# Shaping a minibinder for a DUF424 domain-containing protein

How can a small protein cover exposed hydrophobic side chains while also satisfying the backbone groups and charges scattered among them? Burying nonpolar surface is generally favorable, but a polar group taken out of water needs a new partner. This site on a DUF424 domain-containing protein from the DPANN group posed both problems to an 80-residue minibinder.

Target sequence: MIAKEHITTNNRLILTVCDKGIIGKKFETTDLKLDLSSDFYKGKEKTEKEIVKLFEQAYMINLVGQRSVELGLKSKIISKKDIIKIKDIPYVQAISSDS

Starting binder: DEELFRKVEAIGERNFERNKKKSPGIRADNPRRALANLFSEAEAYDEFSREIEKELGLSPEEADKALMKLIKALLRALRQ

The two are predicted to dock like this:
């Protein structure tokens, strides 16, 4: 899985995790377009263990692809009802509130 | 505060029109869905937060909180 880490000016971690096999592809329906060729998805390959640790730190999490979304479900940071599908590709955005 | 929420939403829609080519996530015709996707990108997030501070006279922490409230509401709307 490919993970990209962004730190906002307010020291918030935005984490994007994408399945390696779909990087560089585009998916489109009538209402939605998912473009994975963008620099936004160009991160580093990380293990599931490394990614789970990042889930605990992240303020906003984007999960793209079956494996990435399944990891989020297993880690209990998302719910099935939060999942959006573009074609057969699941996509989830999650945010947390912290003090 | 519903009035604050609407003001933030209006700023977001204006910001979206300016930055929609930068959003690498899900692009959609629905402005609320498009806004939620846009703000997963850190540069767009920071720009929007600064705009809220400036236009609404909020502190950085208040602007960040208001932005998060908007994004949560937009993500809930995506489940419909």

All structures and binding effects described here were inferred by computation, and none was measured.

In the starting model, a short binder strand paired with the target backbone at K33, while binder helices 2, 3 and 4 lay against a surface made largely of strands. Each step made one or more swaps in the parent, meaning the best design up to that point. Swaps always refer to binder residues.

## Step 1: E41R, A42Q and R79Y

Loop residue E41 rested on target F40, A42 in helix 3 on target H6, and R79 in helix 4 on target D82. The predicted effect was negative, and the parent was kept. The variant could not be placed reliably on the target, so no contacts were available to explain the result.

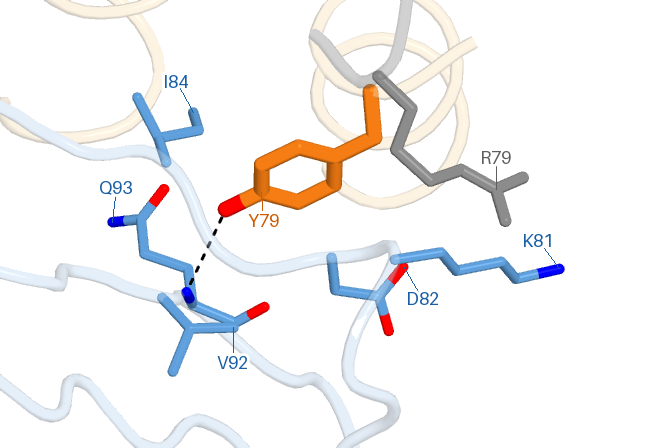
R79Y near target K81, D82 and I84, with the old side chain gray, the new one orange and target residues blue. The close-ups each come from a single predicted structure, whose polar contacts are dashed; a bond that most other predictions lack is treated as absent in the text.

## Step 2: I26Q and R79F

I26, on the binder strand, sat among target L34, I86 and Y91, while R79 touched target D82. This pair was expected to reduce affinity and was dropped. Again the binding geometry was uncertain. A polar amide may have suited the hydrophobic patch poorly, but losing the arginine could also have mattered.

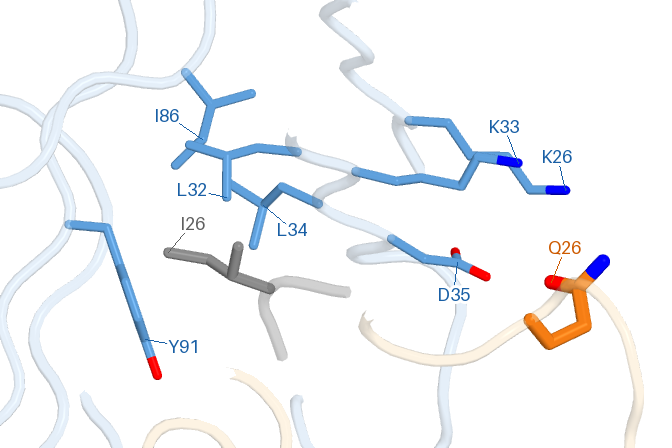
I26Q, laid onto the parent's pose, near target L34, I86 and Y91.

## Step 3: D29K, E41Q and M68R

Loop residue D29 only grazed target T30 and D31, E41 lay on target F40, and M68 in helix 4 covered target Y59 and I95. The predicted effect was positive, and this variant became the parent.

K29 formed a backbone hydrogen bond with target D31, and Q41 stayed on F40. R68 preserved the methionine's packing while adding hydrogen bonds to target S96 and S97 and a salt bridge to D98. Better charge matching near the target's aspartates plausibly helped, although no swap was tested alone.

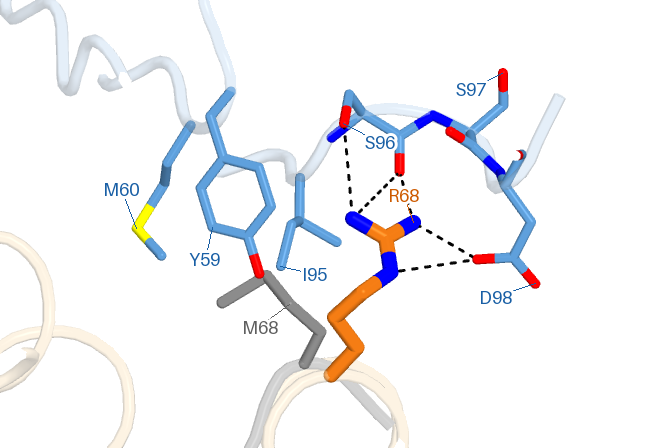
M68R beside target Y59, I95, S96, S97 and D98.

## Step 4: G25P and S40A

Loop residue G25 shared a backbone hydrogen bond with target D35. S40 in helix 2 touched target F40 and hydrogen-bonded to N62 and Q93. Predicted affinity was essentially unchanged, so the parent stayed.

P25 met target F40 and bonded through its backbone to Y41, while A40 gave up the serine's hydrogen bonds and binder P24 left F40. Gains and losses may have cancelled.

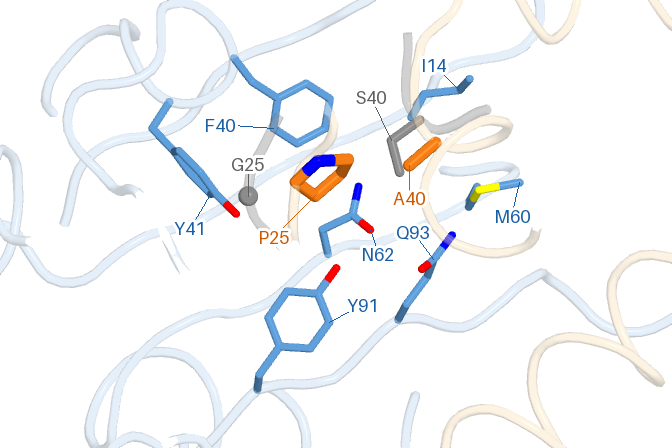
S40A and G25P with target F40, Y41, N62 and Q93.

## Step 5: P24F and G25P

In the same loop, P24 leaned on target F40, and G25 bonded to target D35. The predicted effect was neutral, and neither swap was retained. P25 kept the backbone bond and reached target F40 and Y41, but F24 found no lasting partner. The loop seemingly just moved its aromatic contact along by one position.

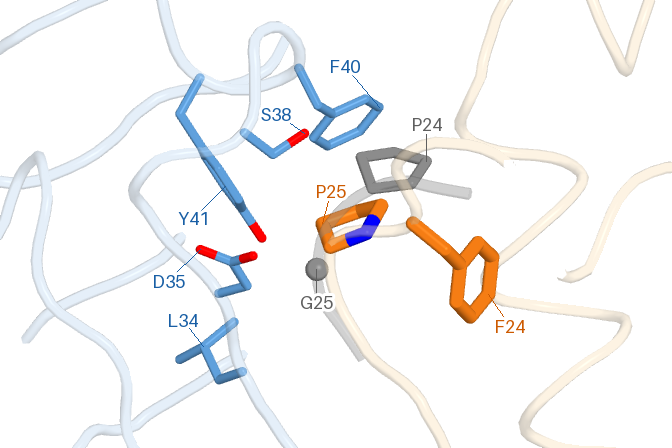
G25P and P24F near target D35, F40 and Y41.

## Step 6: G25P and P60E

G25 had its backbone bond to target D35, whereas P60 in helix 4 had no persistent contact. Together these swaps were expected to enhance affinity greatly, and both entered the parent.

P25 lay against target F40 and Y41, and E60 hydrogen-bonded to target N10. Nearby, binder D64 gained contacts with target R12 and Y59. The earlier neutral results with G25P hinted at a role for E60, but different accompanying swaps could have masked a benefit from the proline.

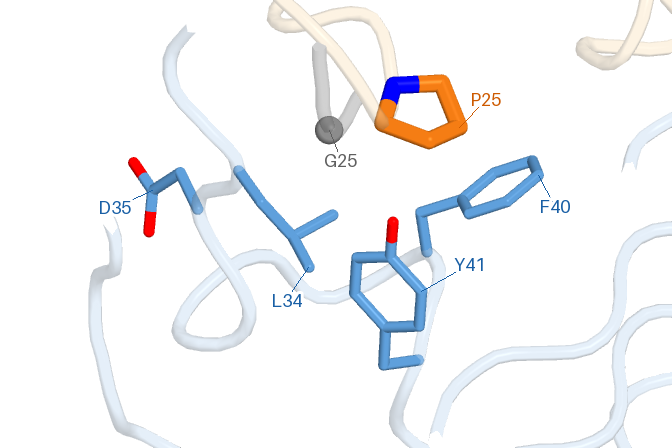
G25P beside target D35, F40 and Y41.

## Step 7: P25I, Y45I and R79Y

P25 covered target F40 and Y41. Y45 in helix 3 touched target T8, I14 and Y59, with hydrogen bonds to R12 and Y59. R79 lay on target I84, formed a salt bridge with D82 and bonded to the Q93 backbone. The predicted effect was strongly negative, and the set was discarded.

I25 preserved the proline's contacts, but I45 retained only packing against target Y59, and Y79 offered packing without the arginine's polar bonds. Those losses were the likeliest causes.

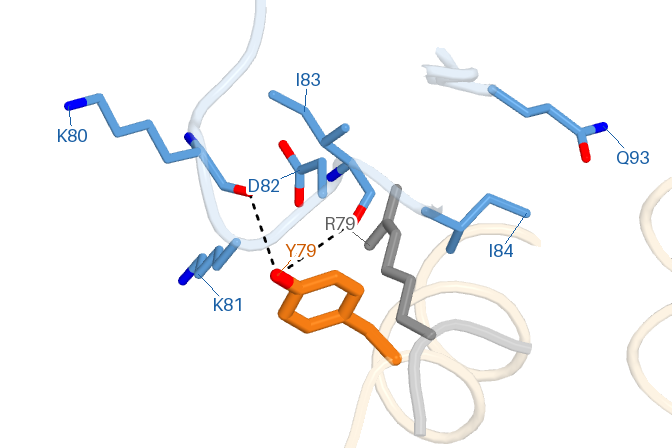
R79Y among target K81, D82, I84 and Q93.

## Step 8: A36T and F39I

Within helix 2, the A36 backbone bonded to target Q93, and F39 brushed target I14 and M60. The pair was expected to reduce affinity sharply, leaving the parent in place. T36 hardly reached Q93, and I39 made no stable contact. Both new side chains were beta-branched, which may have disturbed the helix or its seating.

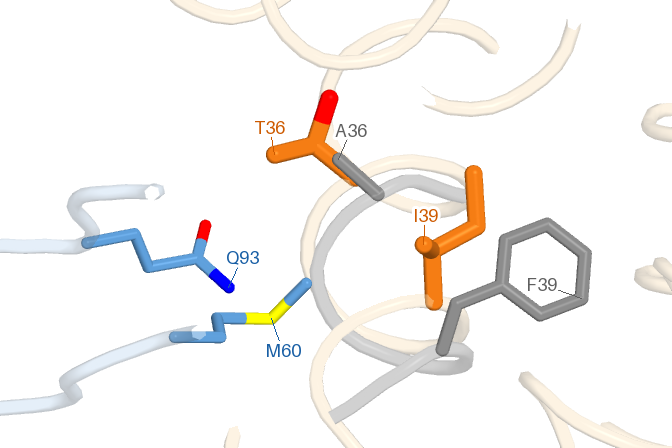
A36T and F39I with target M60 and Q93.

## Step 9: S40N and R79K

S40 hydrogen-bonded to target N62 and Q93, while R79 linked target D82 to the Q93 backbone. A strongly negative predicted effect ruled this variant out.

N40 kept the serine's bonding partners and added packing against them. K79 kept the salt bridge but lost the backbone bond. Either crowding by asparagine or the lysine's poorer bonding could have been responsible.

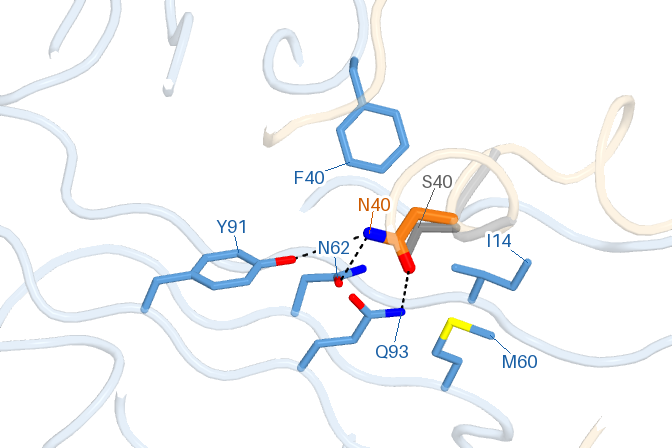
S40N near target F40, N62 and Q93.

## Step 10: D46N

D46 in helix 3 rested on target T8 and T9 and hydrogen-bonded to T9. Its neutral counterpart was expected to reduce affinity and was not adopted here.

N46 made the same contacts, so the local picture did not explain the result. Farther away, binder R33 lost its salt bridge to target D31, and binder N37 its bond to target Y91.

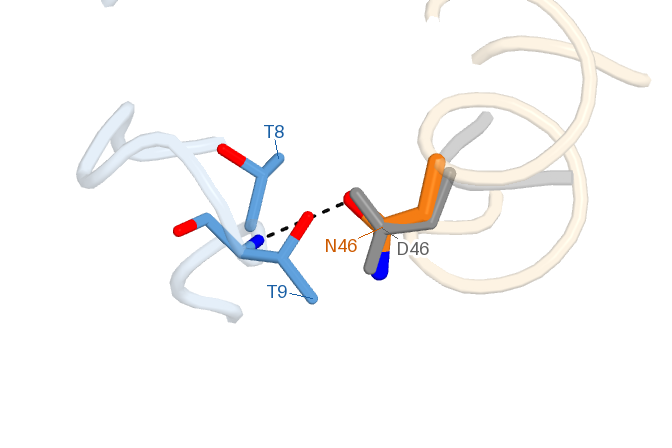
D46N beside target T8 and T9.

## Step 11: R79K

R79, which engaged target D82, I84 and the Q93 backbone, was now swapped alone. The predicted effect was strongly negative, and arginine stayed.

Lysine still paired with D82 but lost I84 and Q93. Charge alone thus appeared insufficient: arginine's longer reach and flat guanidinium group probably let it serve several partners at once. This swap could also have accounted for step 9, leaving S40N unresolved.

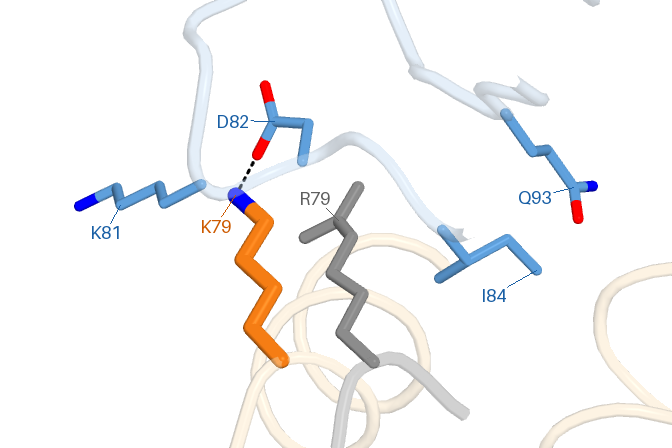
R79K with target D82, I84 and Q93.

## Step 12: I26L

In this parent, strand residue I26 contacted target L32, I86 and Y91. Leucine was expected to enhance affinity and was carried forward. It kept those partners and added target L34. Moving the branch one carbon outward likely improved the fit without changing size or polarity.

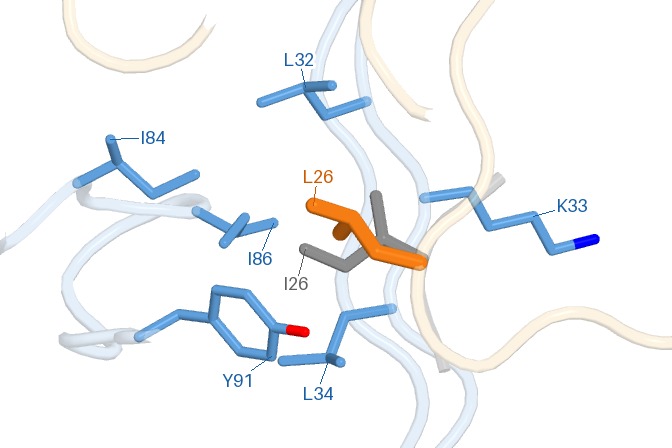
I26L among target L32, L34, I86 and Y91.

## Step 13: L26W and D46L

L26 occupied that hydrophobic patch, and D46 lay against target T8 and T9. The predicted effect was large and negative, so the parent was retained.

W26 lost target I86, while L46 touched target T9 and N10 without hydrogen bonds. Tryptophan may have been too bulky, and a leucine side chain could not satisfy the threonine's polar groups, but the two costs were not separated.

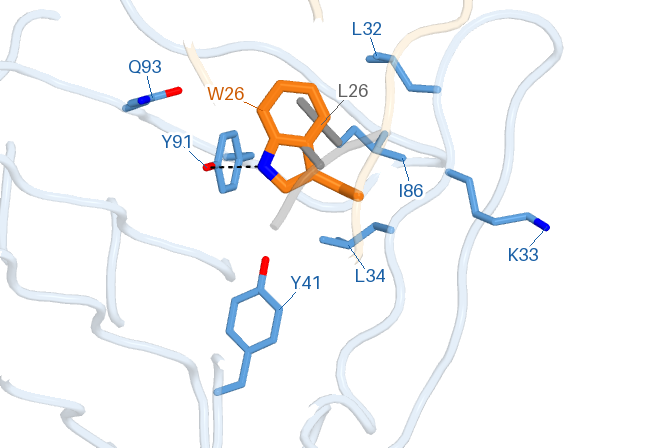
L26W near target L32, L34, I86 and Y91.

## Step 14: R27F and R33Y

Strand residue R27 paired backbone to backbone with target K33, and R33 in helix 2 formed a salt bridge with target D31. These aromatic swaps were expected to reduce affinity substantially and were set aside.

F27 maintained the pairing and leaned on K33, whereas Y33 had no steady hold on the target. Losing the salt bridge may have contributed, as may the loss of bonds between binder N37 and target Q93.

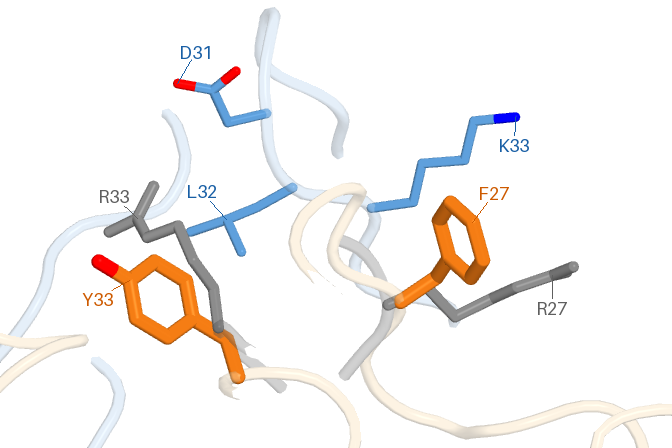
R27F and R33Y beside target D31, L32 and K33.

## Step 15: A42P and D46N

A42, at the start of helix 3, skimmed target H6 and I14, and D46 bonded to target T9. The predicted effect was positive, and both swaps joined the parent.

P42 settled on target H6, N46 preserved the aspartate's contacts, and binder P25 gained a backbone bond to target D35. Proline is often tolerated in a helix's first turn and may have stiffened this junction. Because D46N alone had been unfavorable, A42P was the likelier source of the gain, though the parent had changed in between.

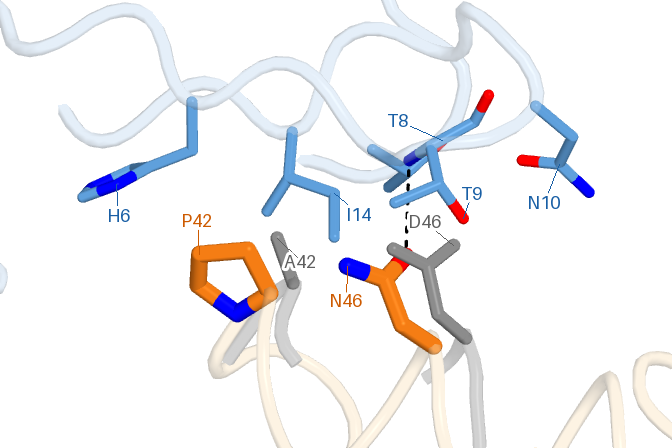
D46N and A42P with target H6, T8 and T9.

## Step 16: L75V

L75 in helix 4 lay against target Q93. Shortening it was expected to reduce affinity greatly, so leucine remained. V75 still touched Q93, leaving the size of the penalty unexplained locally. Valine's weaker helix preference might have shifted the interface, where binder N37 lost its backbone bond to target Q93.

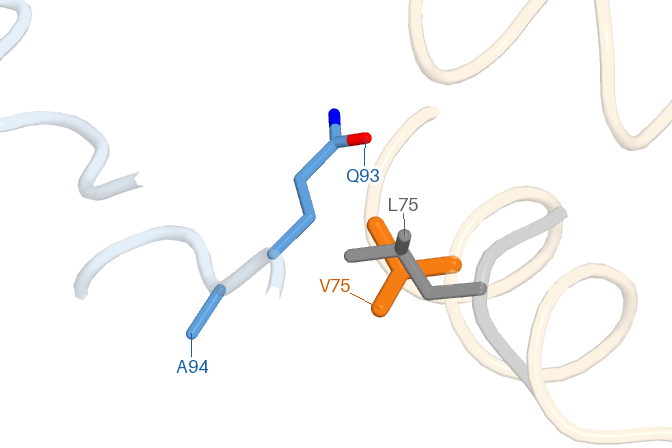
L75V beside target Q93 and A94.

## Step 17: P25K, R27D and S40Y

P25 bonded to target D35 and covered S38, F40 and Y41. R27 paired with target K33 despite their like charges, and S40 now only grazed the surface around target N62. The predicted effect was strongly negative, and nothing was kept.

K25 lost target D35 and S38, while D27 preserved the pairing. Y40 reached target M60, I61, Q93 and A94, but binder A36 and N37 lost their backbone bonds to Q93. The large ring may have wedged helix 2 out of position.

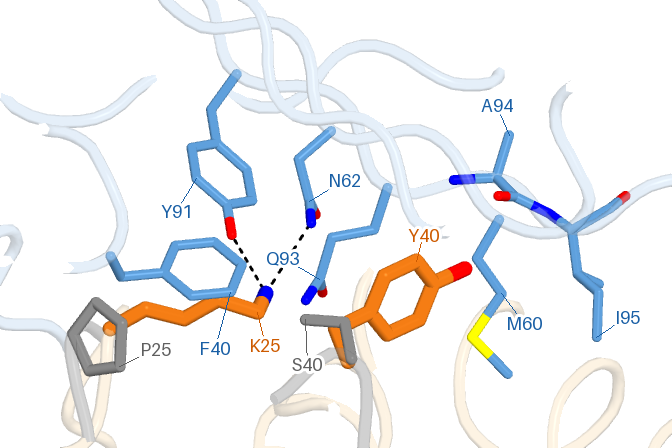
P25K and S40Y near target F40, M60, Q93 and A94.

## Step 18: S40A and F48L

S40 lightly touched target I14, F40, M60, N62 and Q93, whereas F48 in helix 3 had no regular target partner. The pair was expected to enhance affinity and was accepted.

Neither position gained contacts, although binder L75 now reached target A94, so the interface offered little explanation. Alanine may have removed a hydroxyl that, unlike in step 4, no longer bonded to the target, or L48 may have adjusted the binder's internal packing.

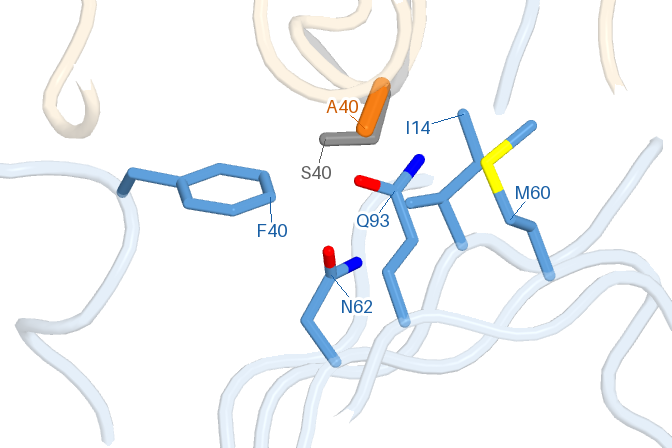
S40A with target I14, F40, M60, N62 and Q93.

## The resulting design

Step 18 gave the best design overall, with predicted binding far better than at the start. It carried G25P, I26L, D29K, S40A, E41Q, A42P, D46N, F48L, P60E and M68R.

Final binder: DEELFRKVEAIGERNFERNKKKSPPLRAKNPRRALANLFAQPEAYNELSREIEKELGLSEEEADKALRKLIKALLRALRQ

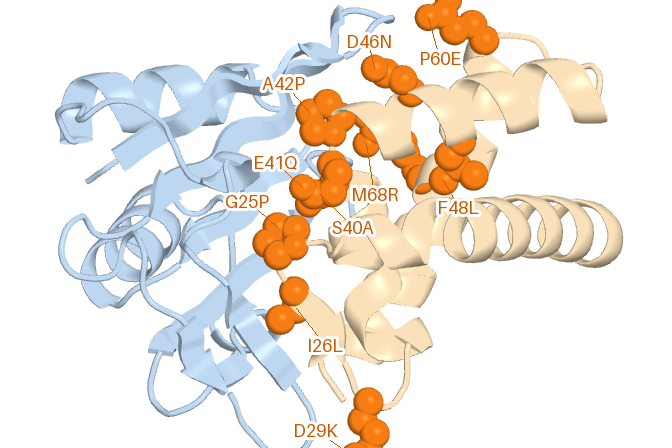
The whole final complex, with the target pale blue, the binder pale orange and side chains that differ from the start as orange spheres.

## What this target wants from a binder

Along the strand and its flanking loops, the predictions favored backbone pairing of binder positions 25, 27 and 29 with target D35, K33 and D31. Leucine at 26 suited the patch formed by target L32, L34 and Y91, and proline at 25 covered target F40 and Y41.

In helix 4, the clearest preferences were arginine at 79, spanning target D82, I84 and Q93, and leucine over valine at 75. The favored designs also placed R68 across target Y59 and I95, and D64 beside target R12.

In between, the models favored a small residue at 40, with binder A36 and N37 bonded through their backbones to target Q93. They also favored proline at 42 against target H6, tyrosine at 45 against target Y59, and a hydrogen-bonding side chain at 46 for target T9. These preferences came mostly from combined swaps and were less certain.

The predictions argued against lysine or aromatic residues at 79 and, more tentatively, against polar or oversized residues at 26, beta-branching at 36 and 39, tyrosine at 33 or 40, and purely aliphatic side chains at 45 or 46.